Designing a helical minibinder against a TusA family sulfurtransferase

A loop cysteine, with a proline immediately after it, is the landmark of this site on the TusA family sulfurtransferase from Priestia filamentosa. The binder is a three-helix protein of 85 residues. All structures and binding effects described here are computed, not measured.

Target sequence: MIQANVVLDAKGLACPMPVVKTKKKMNDLANGEVLEIQATDKGSTADLQAWAKNTGHEYLGTETEGDILHHFLRKGGVDLSEQTTSIPEISLEEFKKKVESDTPL

Starting binder: SPPPFNPADLEFMKRVASAYLRNVPRAGARMARRMIILLLHGVNIMRRLLAEHRMSDQQREDLRDLVDLFLEIAAMYRAVVRRHQ

Computed backbone of the complex, before any changes:
């Protein structure tokens, strides 16, 4: 049985909002502490796995209780640096077309 | 007065974030460079929506949070690019 140091309620949130809440909550944990995230969107598993892998956190597993997914992550790594680059503006409509052409959603 | 924010645009940005986050391990350098540009476009668009539209406090916070997430995902793709230079 995985025991968590902190529990985060992300039930009812659509992807990627469980990741967003997890990212913010990780600031309250020390390295090595375990966060439990409770979510109901089935896509949260893939999102949290990808996020943890790319940020240096450890995905410990997911336990299912009815419609609730209990994800367990161990805090590691450090936050990635934010980068800003000036680029020409495009419209929201043009952005949607570029995204859909490149990565059908 | 400013136009109301369209909640469907928030939902679209959420789908982009999840898809691009999940795709980081599959990206080569050329794809990663394209993803960075698209993510930065998304950031600029969300910042314009925040500046120019009426929305609830919750929608505003969600968009700000998504801006931060887009920038973090772009940094993940930038690490891919750096590994292949």
């Amino acid at each position: 049985m995985i025991q968590a140091n902190v529990v985060l309620d992300a039930k009812g949130l659509a992807c990627p909002m469980p990741v967003v809440k997890t990212k913010k909550k990780m600031n309250d944990l020390a390295n090595g502490e375990v966060l439990e995230i409770q979510a109901t969107d089935k896509g949260s598993t893939a999102d949290l796995q990808a996020w943890a892998k790319n940020t240096g956190h450890e995905y410990l597993g997911t336990e299912t209780e009815g419609d609730i997914l209990h994800h367990f992550l161990r805090k590691g790594g450090v936050d990635l640096s934010e980068q800003t680059t000036s680029i020409p503006e495009i419209s929201l409509e043009e952005f949607k077309k570029k995204v859909e052409s490149d990565t059908p959603l | 007065s400013p136009p109301p924010f369209n909640p469907a645009d928030l939902e679209f940005m959420k789908r982009v974030a999840s898809a691009y986050l999940r795709n980081v391990p599959r990206a080569g350098a050329r794809m990663a460079r394209r993803m960075i540009i698209l993510l930065l476009h998304g950031v600029n668009i969300m910042r314009r929506l925040l500046a120019e539209h009426r929305m609830s406090d919750q929608q505003r916070e969600d968009l700000r949070d998504l801006v931060d997430l887009f920038l973090e995902i772009a940094a993940m793709y930038r690490a891919v690019v750096r590994r292949h230079q």

In the starting model, binder helix 1 runs past the target's Cys15 and Pro16, reaching Asp47 and Trp51 on one side and the helix bearing Phe95 on the other. Helix 2 follows the target from Thr85 to Asp102, while helix 3 meets its Pro16, Lys23, Lys24 and the loop around Leu80. Each mutant is made from, and compared with, the template, meaning the best design so far.

1. Glutamate in place of the binder's Lys14 is predicted to bind far worse. The lysine lies against the target's Pro16 and Met17, whereas glutamate keeps only Pro16. A shorter, negatively charged side chain probably suits this nonpolar patch poorly, and the template keeps its lysine.

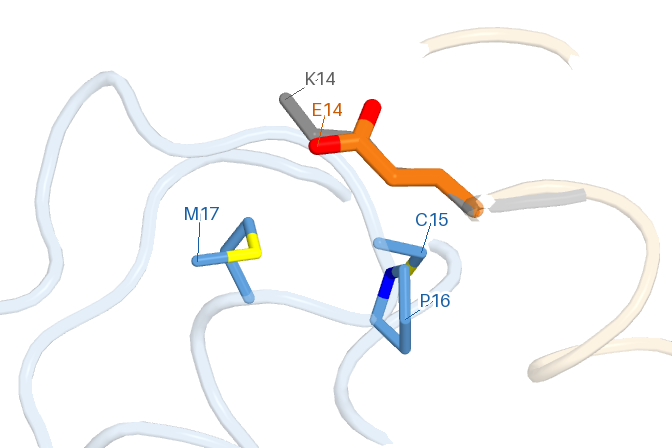
Glutamate in place of Lys14, with the old side chain gray, the new one orange, and target Cys15, Pro16 and Met17 blue. Each close-up shows one of several predicted models, with close polar atoms joined by dashes; the text follows the consensus of the predictions, so the two can differ.

2. Glutamate in place of Ile37, on helix 2, is computed to be favorable, and this mutant becomes the template. Either side chain only grazes the target's Ile87, so direct contact explains little. Elsewhere, binder Arg34 now rests against target Asp102, which suggests an indirect benefit.

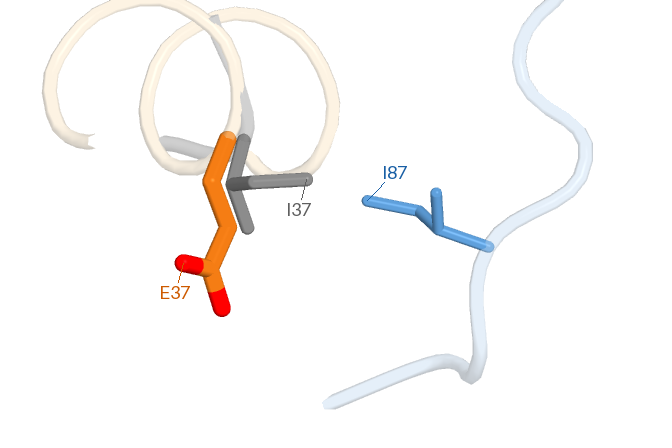
Glutamate in place of Ile37, shown with target Ile87.

3. With threonine in place of Ser18, the binder is predicted to bind worse, so serine stays. The serine hydrogen-bonds to target Asp47, while threonine merely brushes Cys15, Pro16 and Asp47, and binder Arg22 leaves target Ala46. Threonine has a hydroxyl too, but its extra methyl may prevent that group from lining up.

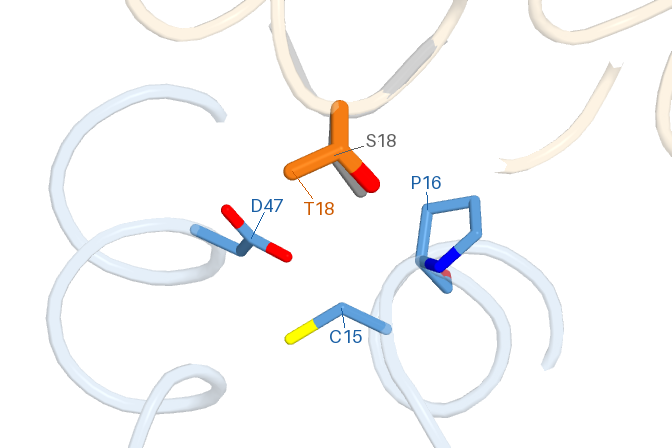
Threonine in place of Ser18, with target Cys15, Pro16 and Asp47.

4. Glutamine in place of Glu61 leaves predicted binding about the same and is not adopted. A salt bridge to target Lys24 dwindles to a glancing contact, and binder Ala75 loses target Leu80. That bridge seems dispensable, perhaps because binder Asp65 also pairs with the same lysine.

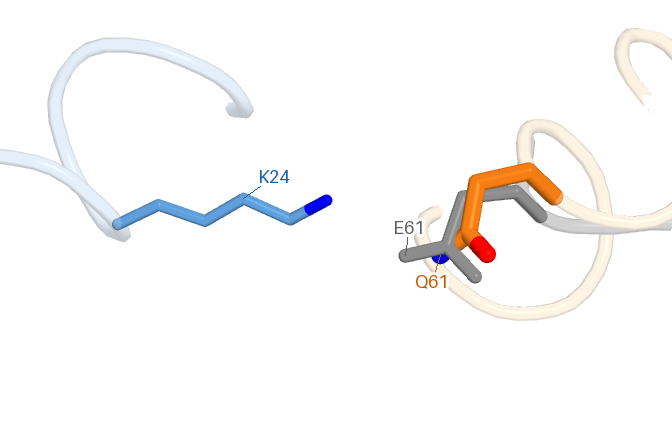
Glutamine in place of Glu61, beside target Lys24.

5. Arginine in place of Ala74 is computed to be unfavorable, and the template stands. The alanine has no consistent target partner, and arginine only skims the target's Thr84. Binder Leu21 even gains contact with target Val19, so the contacts do not explain the loss.

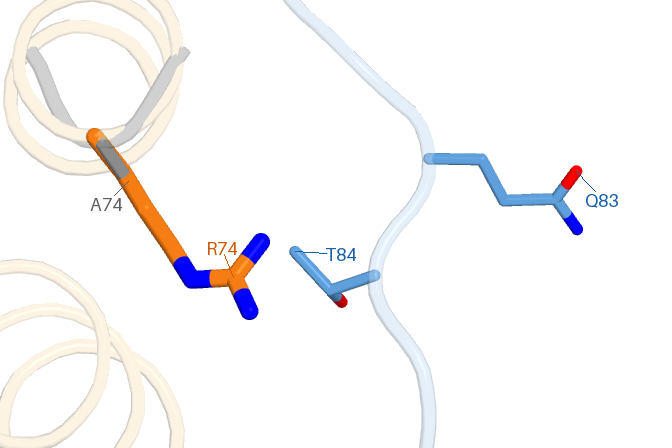
Arginine in place of Ala74, with target Gln83 and Thr84.

6. The mutant with arginine in place of Ser18 is predicted to bind much worse and is dropped. Arginine replaces the hydrogen bond to target Asp47 with a salt bridge and leans on Cys15. However, binder Ala17, Leu21 and Arg22 lose their packing against target Pro16, Asp47 and Ala46, respectively. Its bulk probably displaces this stretch of helix 1, costing more than the charge pair returns.

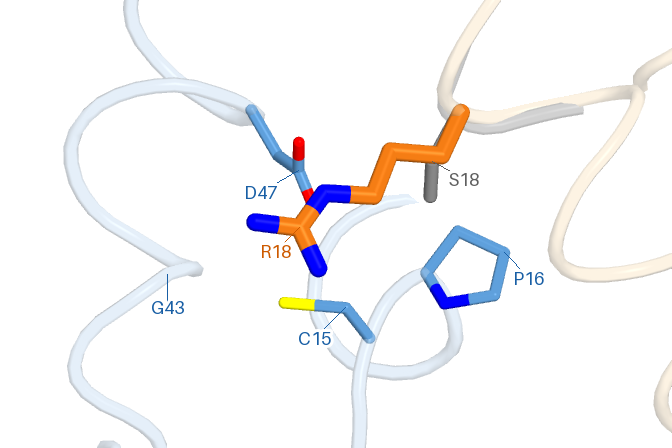
Arginine in place of Ser18, with target Cys15, Pro16, Gly43 and Asp47.

7. Methionine in place of Ala75 is computed to be strongly unfavorable. Alanine sits against target Leu80, whereas methionine meets Ser81 and Gln83 instead. A small side chain may be what lets this target loop settle close to helix 3, and alanine is retained.

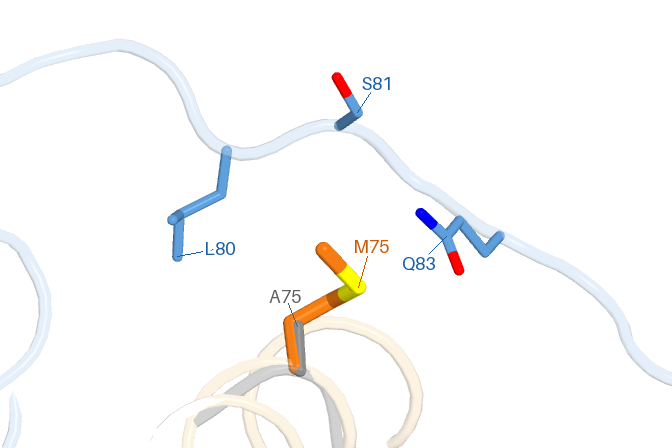
Methionine in place of Ala75, alongside target Leu80, Ser81 and Gln83.

8. Predicted binding is worse with arginine in place of Lys14, and the mutation is set aside. Arginine keeps the target's Pro16 and Met17 and adds Cys15, but binder Ala17 comes away from Pro16. Since the charge is unchanged, the broad guanidinium group may be disturbing the neighboring fit.

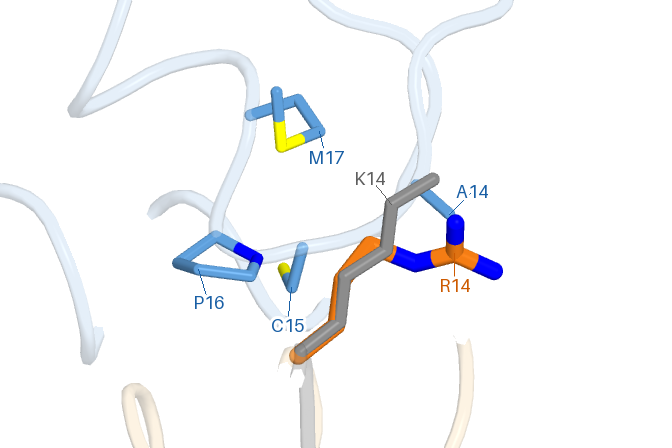
Arginine in place of Lys14, with target Ala14, Cys15, Pro16 and Met17.

9. Glutamate in place of Leu21 is computed to be highly unfavorable and is discarded. Leucine nestles against the target's Asp47, Ala50 and Trp51. The mutant cannot be placed reliably on the target, so its contacts are unknown. Burying a carboxylate in a largely nonpolar spot, next to an aspartate, is a plausible cause.

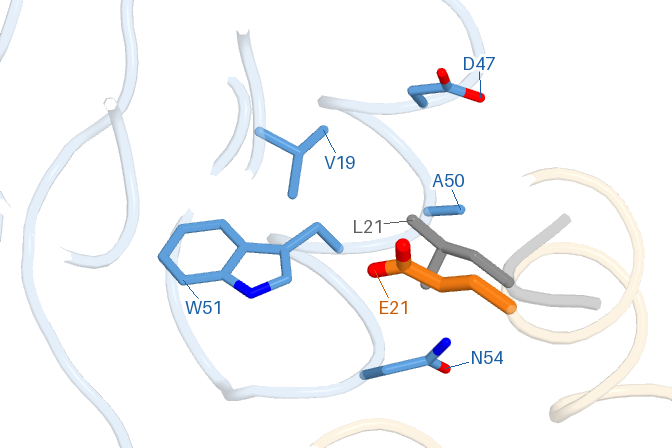
Glutamate in place of Leu21, with target Val19, Asp47, Ala50, Trp51 and Asn54.

10. Alanine in place of Leu69 is predicted to bind far worse, leaving the template as it is. Leucine covers target Pro16 from helix 3, and with alanine no dependable bound arrangement emerges. A methyl group is presumably too short to supply that hydrophobic contact.

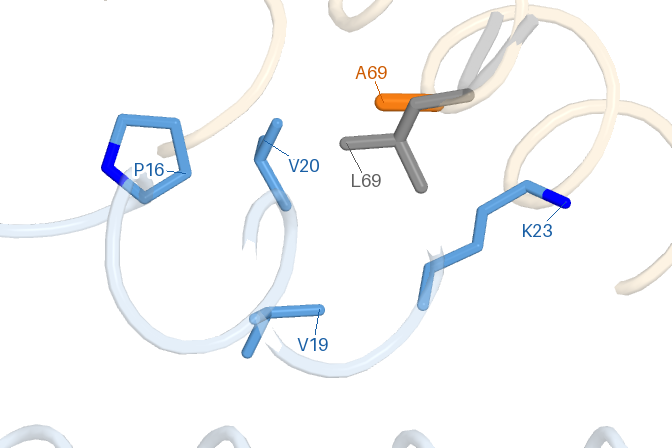
Alanine in place of Leu69, with target Pro16, Val19, Val20 and Lys23.

11. Valine in place of Leu66 is computed to be very unfavorable and is not kept. In the template, leucine makes only marginal contact with target Pro16, and valine is just as tenuous against Met17. Binder Ala17 also loses Pro16, so the leucine may support the surrounding helices in a way the shorter, beta-branched valine cannot.

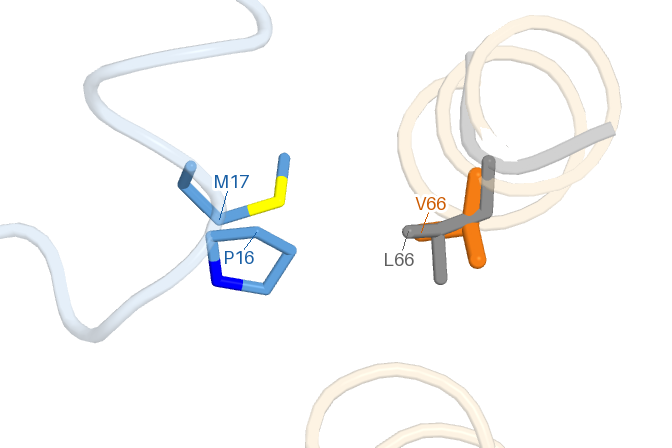
Valine in place of Leu66, near target Pro16 and Met17.

12. Valine in place of Phe12 is computed to be roughly neutral, and phenylalanine remains. The ring lies across the target's Phe95, Lys96 and Val99, while valine hardly reaches Lys96. Binder Arg34 also loses target Asp102, but binder Tyr20 and Asn23 pick up target Pro104, which may offset the losses.

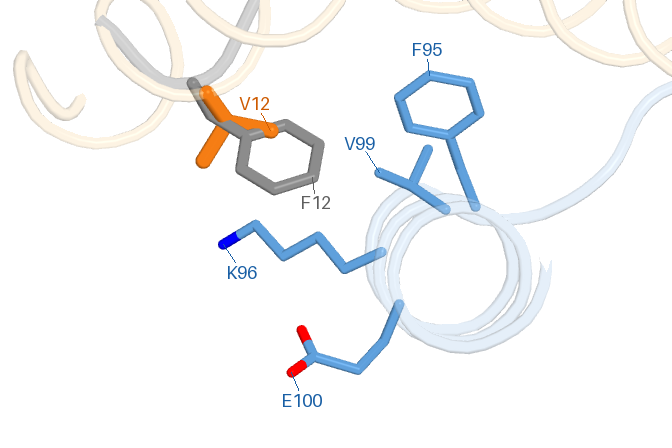
Valine in place of Phe12, with target Phe95, Lys96, Val99 and Glu100.

13. With methionine in place of Lys14, the binder is predicted to bind better, and the mutation joins Glu37 in the template. Methionine preserves the contacts with target Pro16 and Met17 and adds the target's Ala14, while binder Val16 gains target Leu105. Taken with the glutamate and arginine results, this suggests that the patch prefers a slender, uncharged chain.

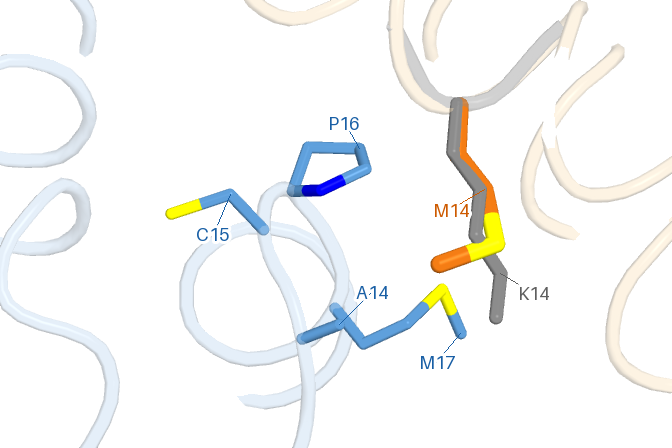
Methionine in place of Lys14, with target Ala14, Cys15, Pro16 and Met17.

14. Arginine in place of Met35 is computed to be favorable and is carried into the template. Methionine rests on target Thr103, whereas arginine lies against Asp102 and forms a salt bridge with it. Binder Tyr20 shifts its hydrogen bond from target Thr103 to Asp102, and binder Val16 gives up target Leu105. The polar network around the aspartate probably outweighs the lost packing.

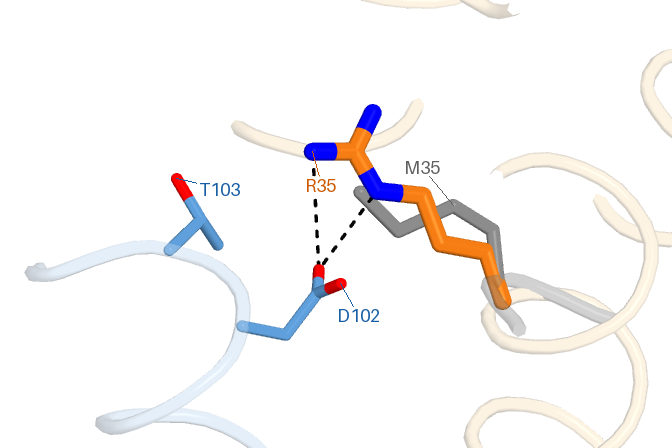
Arginine in place of Met35, beside target Asp102 and Thr103.

15. Leucine in place of Ser18 is predicted to bind far worse, so serine is kept. Leucine touches target Cys15 but cannot hydrogen-bond to Asp47. Despite new contacts on the other helices, binder Met14, Ala17 and Leu21 lose target Ala14, Pro16 and Asp47, respectively. Threonine, arginine and leucine are all larger than serine, which points to a shortage of room.

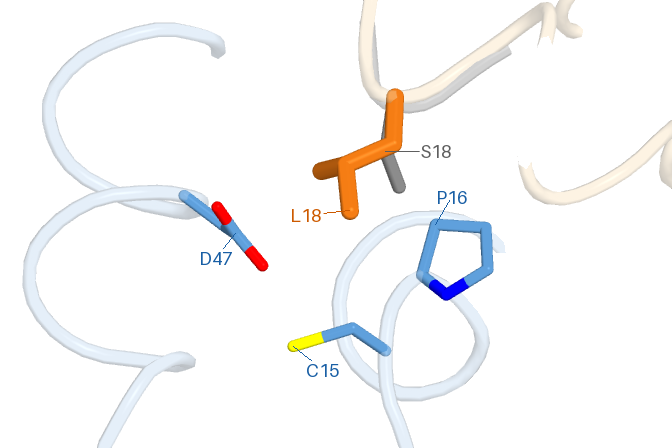
Leucine in place of Ser18, with target Cys15, Pro16 and Asp47.

16. Tyrosine in place of Phe70 makes no appreciable difference to predicted binding, and the template is unchanged. Phenylalanine just grazes target Phe95, tyrosine has no lasting target contact, and binder Leu71 loses its packing against target Glu82. The position appears peripheral to the interface.

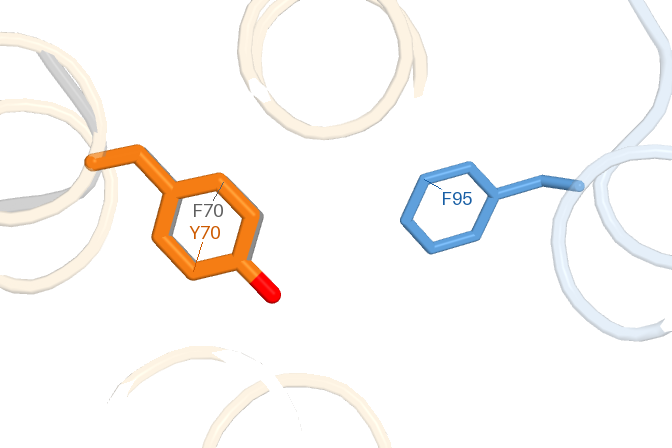
Tyrosine in place of Phe70, shown with target Phe95.

The best design overall carries methionine in place of Lys14, arginine in place of Met35 and glutamate in place of Ile37. It is predicted to bind far better than the starting binder, and its interface is modelled with confidence.

Final binder: SPPPFNPADLEFMMRVASAYLRNVPRAGARMARRRIELLLHGVNIMRRLLAEHRMSDQQREDLRDLVDLFLEIAAMYRAVVRRHQ

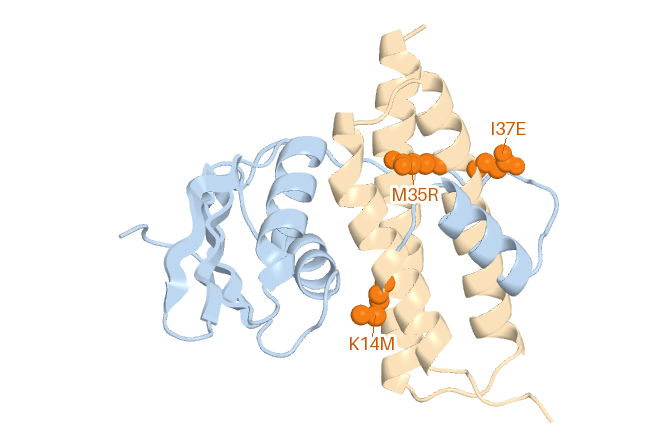
The whole final complex, with the target pale blue, the binder pale orange and the side chains that differ from the start as orange spheres.

The predictions favor a close, nonpolar fit around the target's Pro16, with methionine at binder position 14, leucine at 69 and, probably as indirect support, leucine at 66. Around target Asp47 and Trp51, they favor a small hydrogen-bonding serine at binder position 18 and a hydrophobic leucine at 21. Arginine at 35 suits target Asp102, and glutamate at 37 is preferred for less obvious reasons. The final model also keeps binder Arg22 paired with target Asp47, binder Glu72 with target Lys23, and binder His41 and Ile45 against target Phe95, though no mutant tests these positions.

Binder positions 12, 61 and 70 tolerate the substitutions tried, without predicted gain. The changes to avoid, by these predictions, are negative charge at 14 or 21, arginine at 14 or 74, shorter side chains at 66 or 69, and added bulk at 18 or 75, even when the larger residue offers a new contact of its own.